Engineer: The target is the UPF0339 protein from Neptunitalea chrysea: MNLVSLREKHLIMFKIDKTIDRVYFTLNAEHGKILLTSIPFTNEEDALLASNSCSEIIKKKSGIERKTSSNGKFHFIVKNTDGTILAQSEEYTSEAGMQNNIEAIRKLASK

The starting nanobody, numbered sequentially, is: QVQLQESGGGLVQAGGSLRLSCAASGHTSNIINMGWFRQAPGKEREFVGAIIVLVGLKSYADSVKDRFTISRDNAKNTVYLEMNNLKPEDTAVYYCAALVIVYTGGGSSRLTDYWGQGTQVTVSS

Structure prediction before any mutation:
């Protein structure tokens, strides 16, 4: 993926957020709702590279794993091919709500 | 809104152990991470350890990874810090922190940090 393509995807799909000493990427809907939040990174470059990997996994429809949370709610995670976790969703009260958000992410990534 | 309440701080001799607790209340389903930071007098706040709530992934600062353990009680939205083999250098105010998705109106959201008030840990030689 060339630099112009990656930059455009970041303007549409991903946002880099900072805390005191941690960096995250988020995948945001067009209206600004966070759909995915990454694991923490120590610097922006690693977060940016990981966001590109996350985008490629979502585009290929691989690596999304559905989970039932311990409180009976639902969430999903995005994993690399090596099994490491890249990102997680918010919690949903229904499986249908979770599936709708998975489909929204896949549509966004396929543009 | 998320509220965090720490407990368990106190005075302990070097080599001793202490267990801190952080109870979260409010919109706890929006919490992404919970963890611990500490600040000694005249020093910057530093990372101690954290847990990614839904997947249980843990991380620690190098200075504590052999001695401190984070665990979580999902049913009570409570995170614990077990501190063993304490050293005078561990003396600090310990803060619980949570990374939370906050909804900002019009369907948008952002990541926000919430912090507890802190609990003092003092390790005497």
């Amino acid at each position: 993926m060339n630099l112009v393509s990656l930059r455009e995807k970041h303007l549409i799909m991903f946002k880099i957020d900072k805390t005191i000493d941690r960096v995250y990427f988020t995948l945001n809907a067009e209206h600004g709702k966070i759909l995915l939040t990454s694991i923490p990174f120590t610097n922006e470059e690693d977060a940016l590279l990981a966001s590109n990997s996350c985008s490629e996994i979502i585009k290929k429809k691989s690596g999304i794993e559905r989970k039932t949370s311990s409180n009976g709610k639902f969430h999903f995670i995005v994993k690399n091919t090596d099994g490491t976790i890249l990102a997680q969703s918010e919690e949903y009260t229904s499986e249908a709500g979770m599936q709708n958000n998975i489909e929204a992410i896949r549509k966004l990534a396929s543009k | 809104q998320v509220q965090l309440q720490e407990s368990g701080g106190g005075l302990v001799q070097a080599g001793g152990s202490l267990r801190l607790s952080c109870a979260a209340s409010g919109h706890t389903s929006n919490i992404i991470n919970m963890g611990w930071f500490r600040q000694a007098p005249g020093k910057e706040r530093e990372f101690v350890g954290a847990i990614i709530v839904l997947v249980g992934l843990k991380s620690y600062a190098d200075s504590v990874k052999d001695r401190f353990t984070i665990s979580r009680d999902n049913a009570k939205n409570t995170v614990y810090l077990e501190m063993n083999n304490l050293k005078p250098e561990d003396t600090a105010v310990y803060y619980c922190a949570a990374l939370v998705i906050v909804y900002t109106g019009g369907g948008s959201s952002r990541l926000t940090d919430y912090w507890g008030q802190g609990t003092q840990v003092t390790v005497s030689s």

Analyst: All structures and binding outcomes here are computed by a model, not measured.

Engineer: What does Gly107→Tyr + Ser109→Glu do in the binder's CDR3?

Analyst: It scores below the starting design, which remains the working design. Tyr107 rests against target His31 but loses the backbone hydrogen bond glycine made there. Glu109 keeps the bonds to the target's Gly32 and Ile34 backbone and adds packing on Lys33 and Ile34, while binder Ser108 leaves Gly32. The larger side chains may sit poorly against this loop.

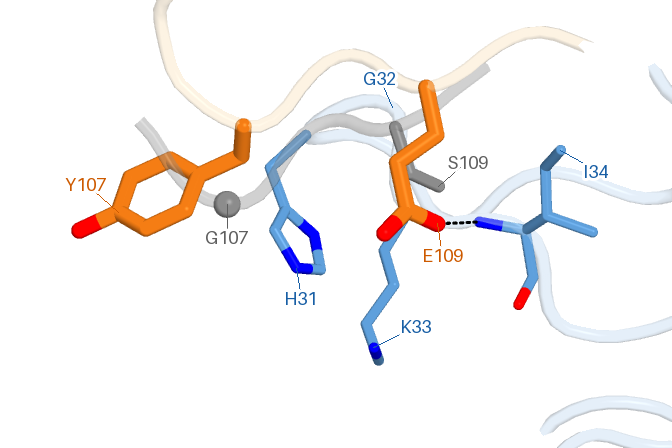
Gly107→Tyr + Ser109→Glu by target His31, Gly32, Lys33 and Ile34, with old side chains gray, new ones orange and target residues blue. Only one of the repeated predictions is pictured each time, with dashes for its possible hydrogen bonds; the text follows the consensus of the predictions, so the two can differ.

Engineer: And Ala97→Ser + Ser108→Ala, also in CDR3?

Analyst: This pair scores above the start and becomes the working design. Position 97 has no stable contact with either side chain, and Ala108 lies against target Gly32 just as serine did, so the contacts don't explain the gain.

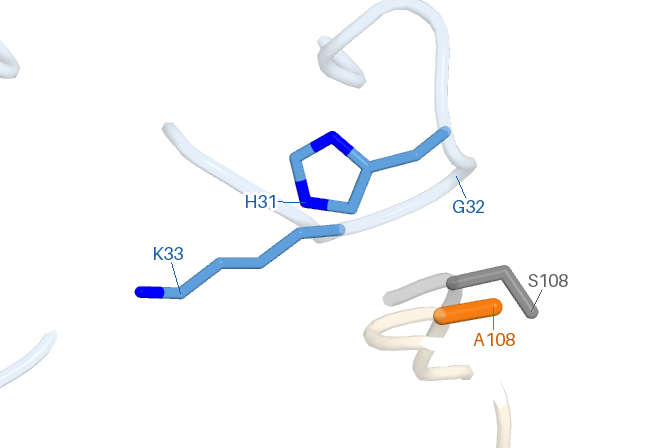
Ser108→Ala beside target His31, Gly32 and Lys33.

Engineer: What about Leu54→Asn + Ser109→Gly?

Analyst: That falls far below the working design. In CDR2, Leu54 lay across target His75, Gln88 and Glu91. Asparagine keeps His75 and hydrogen-bonds to Gln88, but loses Glu91. Gly109, lacking a hydroxyl, drops the bond to the backbone of target Ile34. A few contacts appear elsewhere, but apparently they don't replace the leucine's nonpolar surface or the serine's bond.

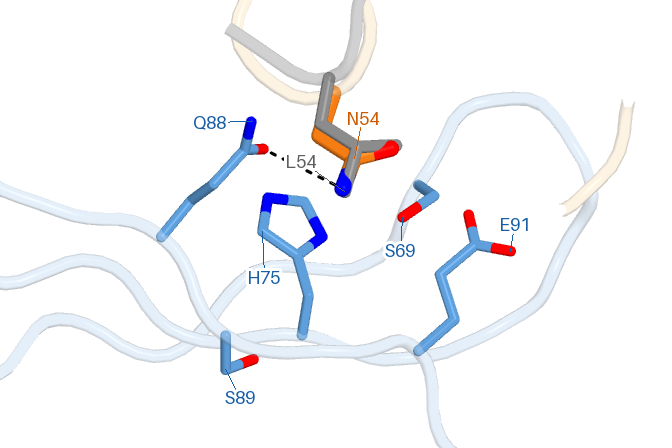
Leu54→Asn near target His75, Gln88 and Glu91.

Engineer: How does Leu111→Ser + Asp113→His fare in CDR3?

Analyst: It scores far below the working design. Leu111 was nestled among target Asp17, Tyr24, Thr26, Ile34 and Thr37, and Asp113 touched Thr19. The variant has no reliable placement, so its contacts can't be read. A small polar serine would plausibly leave the leucine's site unfilled, though the histidine could also contribute.

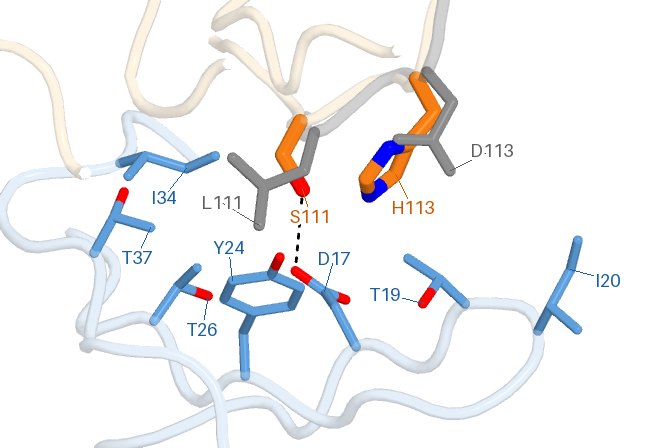
Leu111→Ser + Asp113→His with target Asp17, Thr19, Tyr24, Thr26, Ile34 and Thr37.

Engineer: What comes of Ile32→Thr + Ser109→Asp?

Analyst: Another result far below the working design. CDR1's Ile32 only grazed target Thr37 and Gln88, and Thr32 makes a backbone hydrogen bond to Gln88. Asp109 behaves like the earlier glutamate, keeping its bonds and pressing on target Lys33 and Ile34, while binder position 108 again leaves Gly32. That repetition hints at crowding, without ruling out a cost from Thr32.

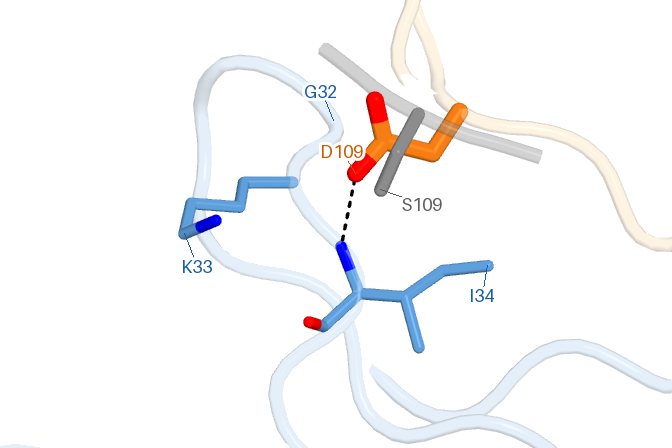
Ser109→Asp beside target Gly32, Lys33 and Ile34.

Engineer: And Ser29→Asp + Leu111→Tyr?

Analyst: It lands far below the working design, and the model can't settle on how it docks. Tyrosine may be too bulky for the site Leu111 filled. CDR1's Ser29 brushed target Lys73 and Glu91, so an aspartate there could also meet an unfavorable charge.

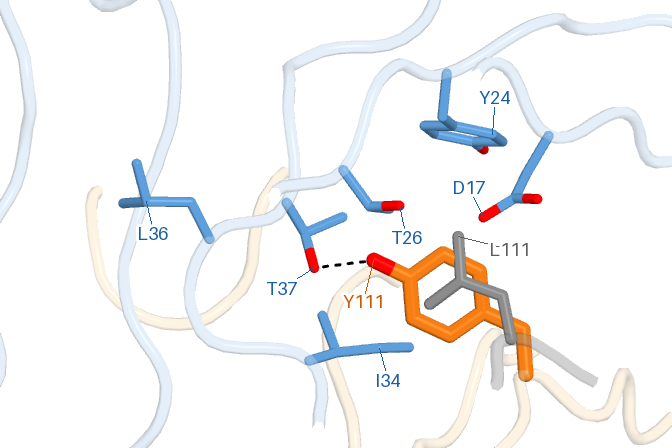
Leu111→Tyr among target Asp17, Tyr24, Thr26, Ile34 and Thr37.

Engineer: What happens with Leu57→Thr + Asp113→Glu?

Analyst: It scores level with the working design and isn't kept. CDR2 position 57 trades a faint touch on target Ile39 for one on Ile85. The longer Glu113 stays on target Thr19 and adds a hydrogen bond to Ile20's backbone, with no net benefit for the pair.

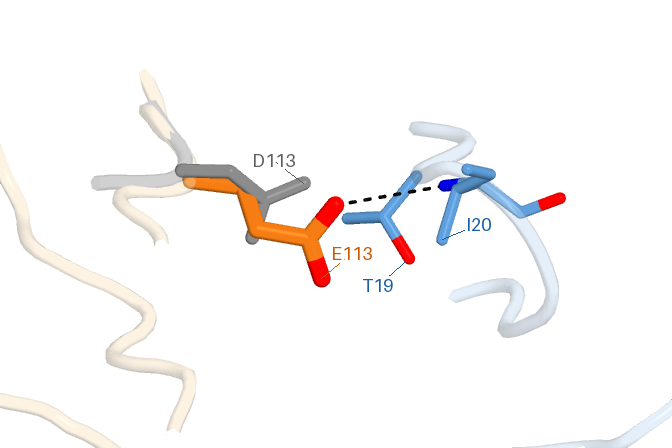
Asp113→Glu next to target Thr19 and Ile20.

Engineer: How about Val55→Ile + Ala108→Ser?

Analyst: The two designs score about the same, so the working design stands. In CDR2, Ile55 meets target Ile85 as valine did, and the restored Ser108 still lies on Gly32. Both mutations may be neutral, or they may offset each other.

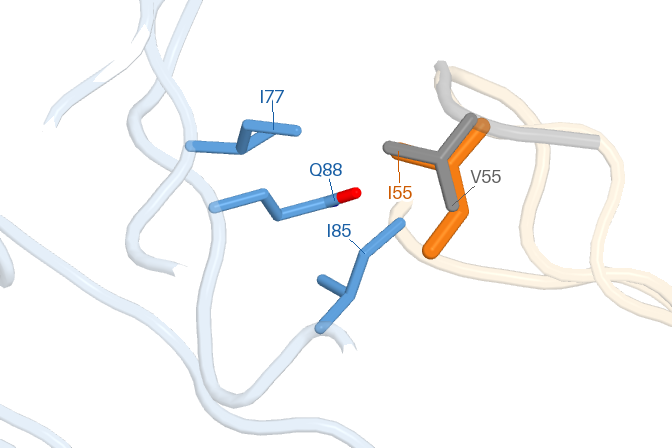
Val55→Ile near target Ile77, Ile85 and Gln88.

Engineer: What does Gly106→Leu do alone?

Analyst: It scores below the working design. Either residue only skims target His31, so the contacts offer no explanation. Glycine may allow a bend in CDR3 that leucine resists.

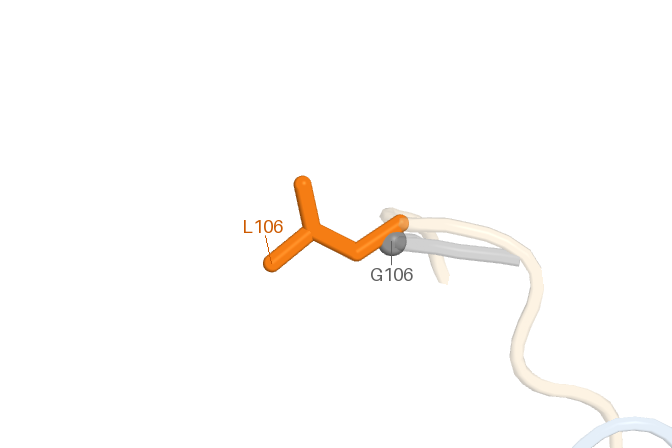
Gly106→Leu, with no target residue close enough to be drawn.

Engineer: And Val55→Ile + Asp113→Ala?

Analyst: This scores above the working design and replaces it. Ile55 stays on target Ile85, while position 113 shifts from Thr19 to Ile20. Binder Phe37 also gains Ile20, and Leu99 gains Thr19. Removing a charge near target Asp17 and Asp21 may help nonpolar groups close around Ile20, although neither mutation is tested alone.

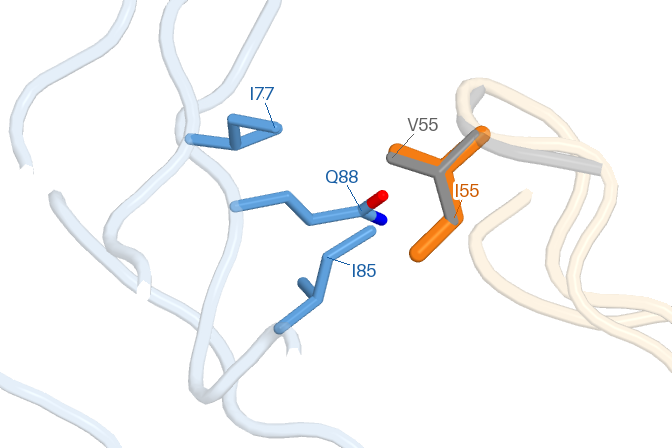
Val55→Ile with target Ile77, Ile85 and Gln88.

Engineer: What about Ala98→Val + Ser109→Phe in CDR3?

Analyst: The design drops far below the working one and has no dependable docked position. Ala98 had only a glancing contact with target Ile20, whereas Ser109 was bonded to the backbone at Gly32 and Ile34. Phenylalanine lacks the hydroxyl and may not fit there, but the valine's share is unknown.

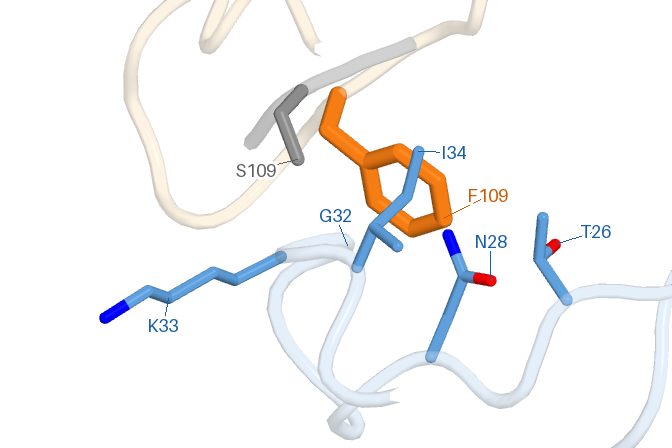
Ser109→Phe laid onto the earlier design's pose, near target Asn28, Gly32, Lys33 and Ile34.

Engineer: How does Tyr103→Pro + Leu111→Ile compare?

Analyst: It comes in below the working design. Proline at CDR3 position 103 loses tyrosine's hydrogen bond to target Glu90. Ile111 keeps only Asp17, giving up Tyr24, Thr26, Ile34 and Thr37. Isoleucine branches closer to the backbone than leucine, so shape may matter here as well as hydrophobicity, though proline could also be moving the loop.

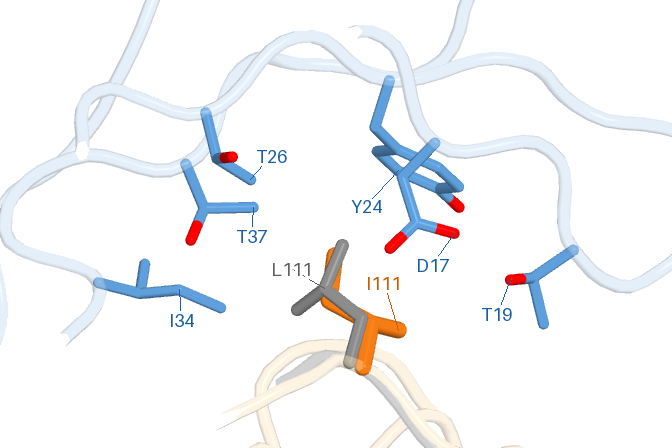
Leu111→Ile among target Asp17, Tyr24, Thr26, Ile34 and Thr37.

Engineer: And Leu54→Lys + Ser109→His?

Analyst: That pair scores far below the working design. Lys54 touches target Glu91 without forming a salt bridge, and loses His75 and Gln88. His109 retains its bonds and leans on target Lys33 and Ile34, while binder Tyr103 loses its bond to Glu90. Poorer coverage at 54 and extra bulk at 109 are both plausible causes.

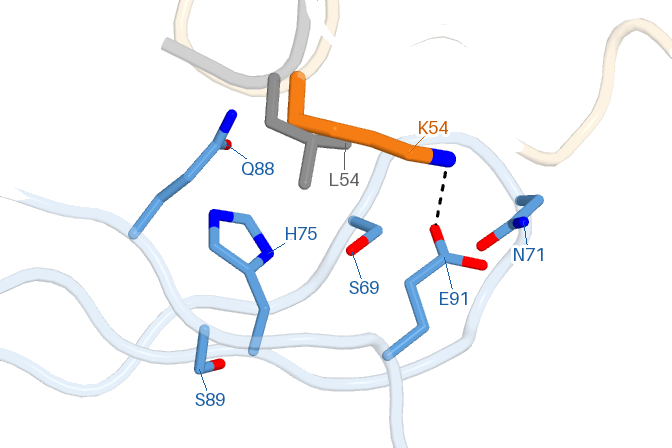
Leu54→Lys near target His75, Gln88 and Glu91.

Engineer: What is the effect of Asn33→Val + Ser97→Met?

Analyst: It scores below the working design. In CDR1, Asn33 hydrogen-bonded to target Tyr24, which valine can only lie against. Ser97 by now touches target Ile20, and methionine loses that contact despite being longer. Either loss could matter.

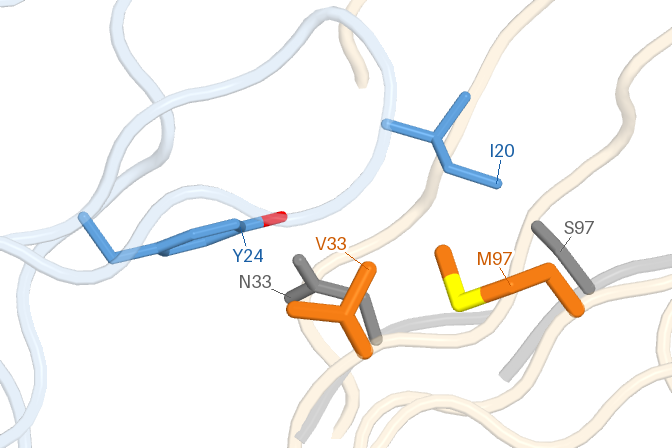
Asn33→Val + Ser97→Met with target Ile20 and Tyr24.

Engineer: What about Ile55→Leu + Ile101→Leu?

Analyst: It scores on a par with the working design and isn't adopted. Leu55 keeps target Ile85 and adds Gln88, and CDR3's Leu101 keeps Ile34. These nonpolar contacts seem tolerant of different branching.

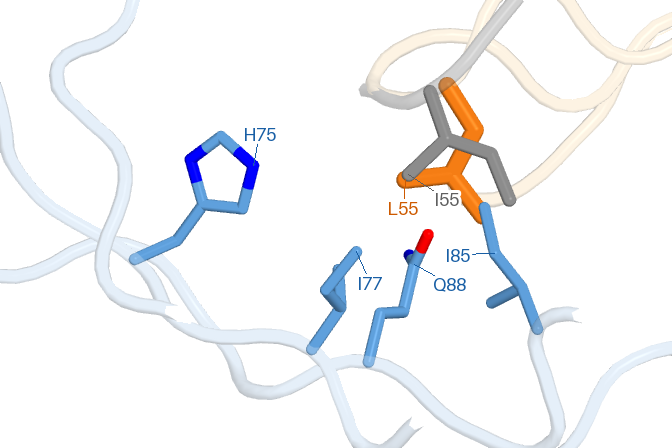
Ile55→Leu near target Ile77, Ile85 and Gln88.

Engineer: What does Asn33→Glu do alone?

Analyst: It scores above the working design and takes its place. Glutamate preserves the hydrogen bond to target Tyr24 and adds a salt bridge to Arg22. Binder Ser59 also bonds to Arg22, and framework Arg45 pairs with target Asp21. This polar network appears to outweigh two lost contacts, binder Ile101 with Ile34 and binder Leu111 with Tyr24.

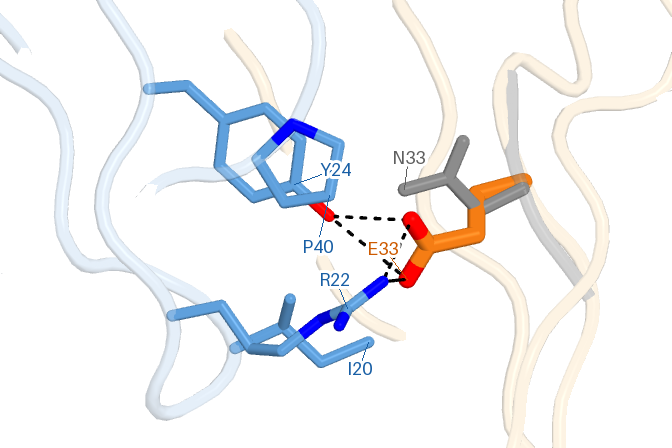
Asn33→Glu with target Ile20, Arg22, Tyr24 and Pro40.

Engineer: And Glu33→His + Gly105→Ser?

Analyst: The result is far below the working design. His33 still bonds to target Tyr24 and packs against it and Pro40, and binder Leu111 regains Tyr24. However, the salt bridge and binder Ser59's bond to Arg22 both vanish. That suggests the negative charge matters, although serine at CDR3 position 105, which has no lasting contact before or after, could be restricting the loop.

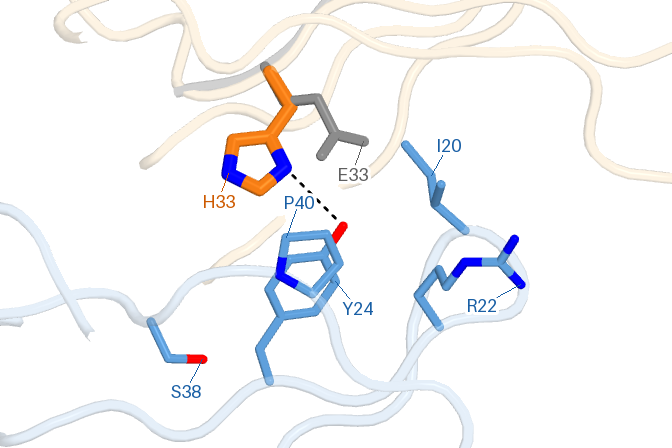
Glu33→His with target Arg22, Tyr24 and Pro40.

Engineer: Which design is best overall?

Analyst: The one carrying Asn33→Glu + Val55→Ile + Ala97→Ser + Ser108→Ala + Asp113→Ala. It scores far above the start, and its interface is predicted with confidence. Its sequence is: QVQLQESGGGLVQAGGSLRLSCAASGHTSNIIEMGWFRQAPGKEREFVGAIIVLIGLKSYADSVKDRFTISRDNAKNTVYLEMNNLKPEDTAVYYCSALVIVYTGGGASRLTAYWGQGTQVTVSS

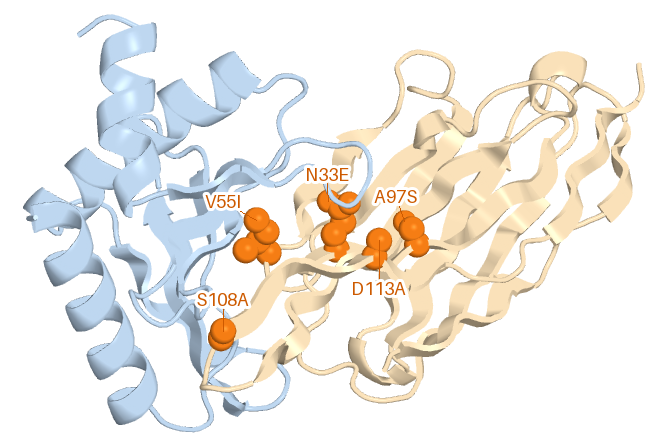
The final complex, with the target pale blue, the binder pale orange and side chains that differ from the start as orange spheres.

Engineer: So what does this target want from a binder?

Analyst: The predictions favor glutamate at binder position 33, reaching both target Arg22 and Tyr24, which is the one gain traced to a single mutation. Around target Thr19 and Ile20, they favor small uncharged residues at 97 and 113, alongside the binder's Phe37, Leu99 and Trp115.

They also favor keeping Leu111 against target Asp17, Thr26, Ile34 and Thr37, Leu54 across His75, Gln88 and Glu91, Ser109 bonded to the Gly32 and Ile34 backbone, and Tyr103 bonded to Glu90. Every design replacing one of these scores lower, though always with a second mutation present. Binder positions 55 and 101 appear to accept either leucine or isoleucine.

The changes to avoid, by these predictions, are polar residues at 54, larger side chains or glycine at 109, a different size or shape at 111, leucine in place of Gly106, and loss of the acid at 33.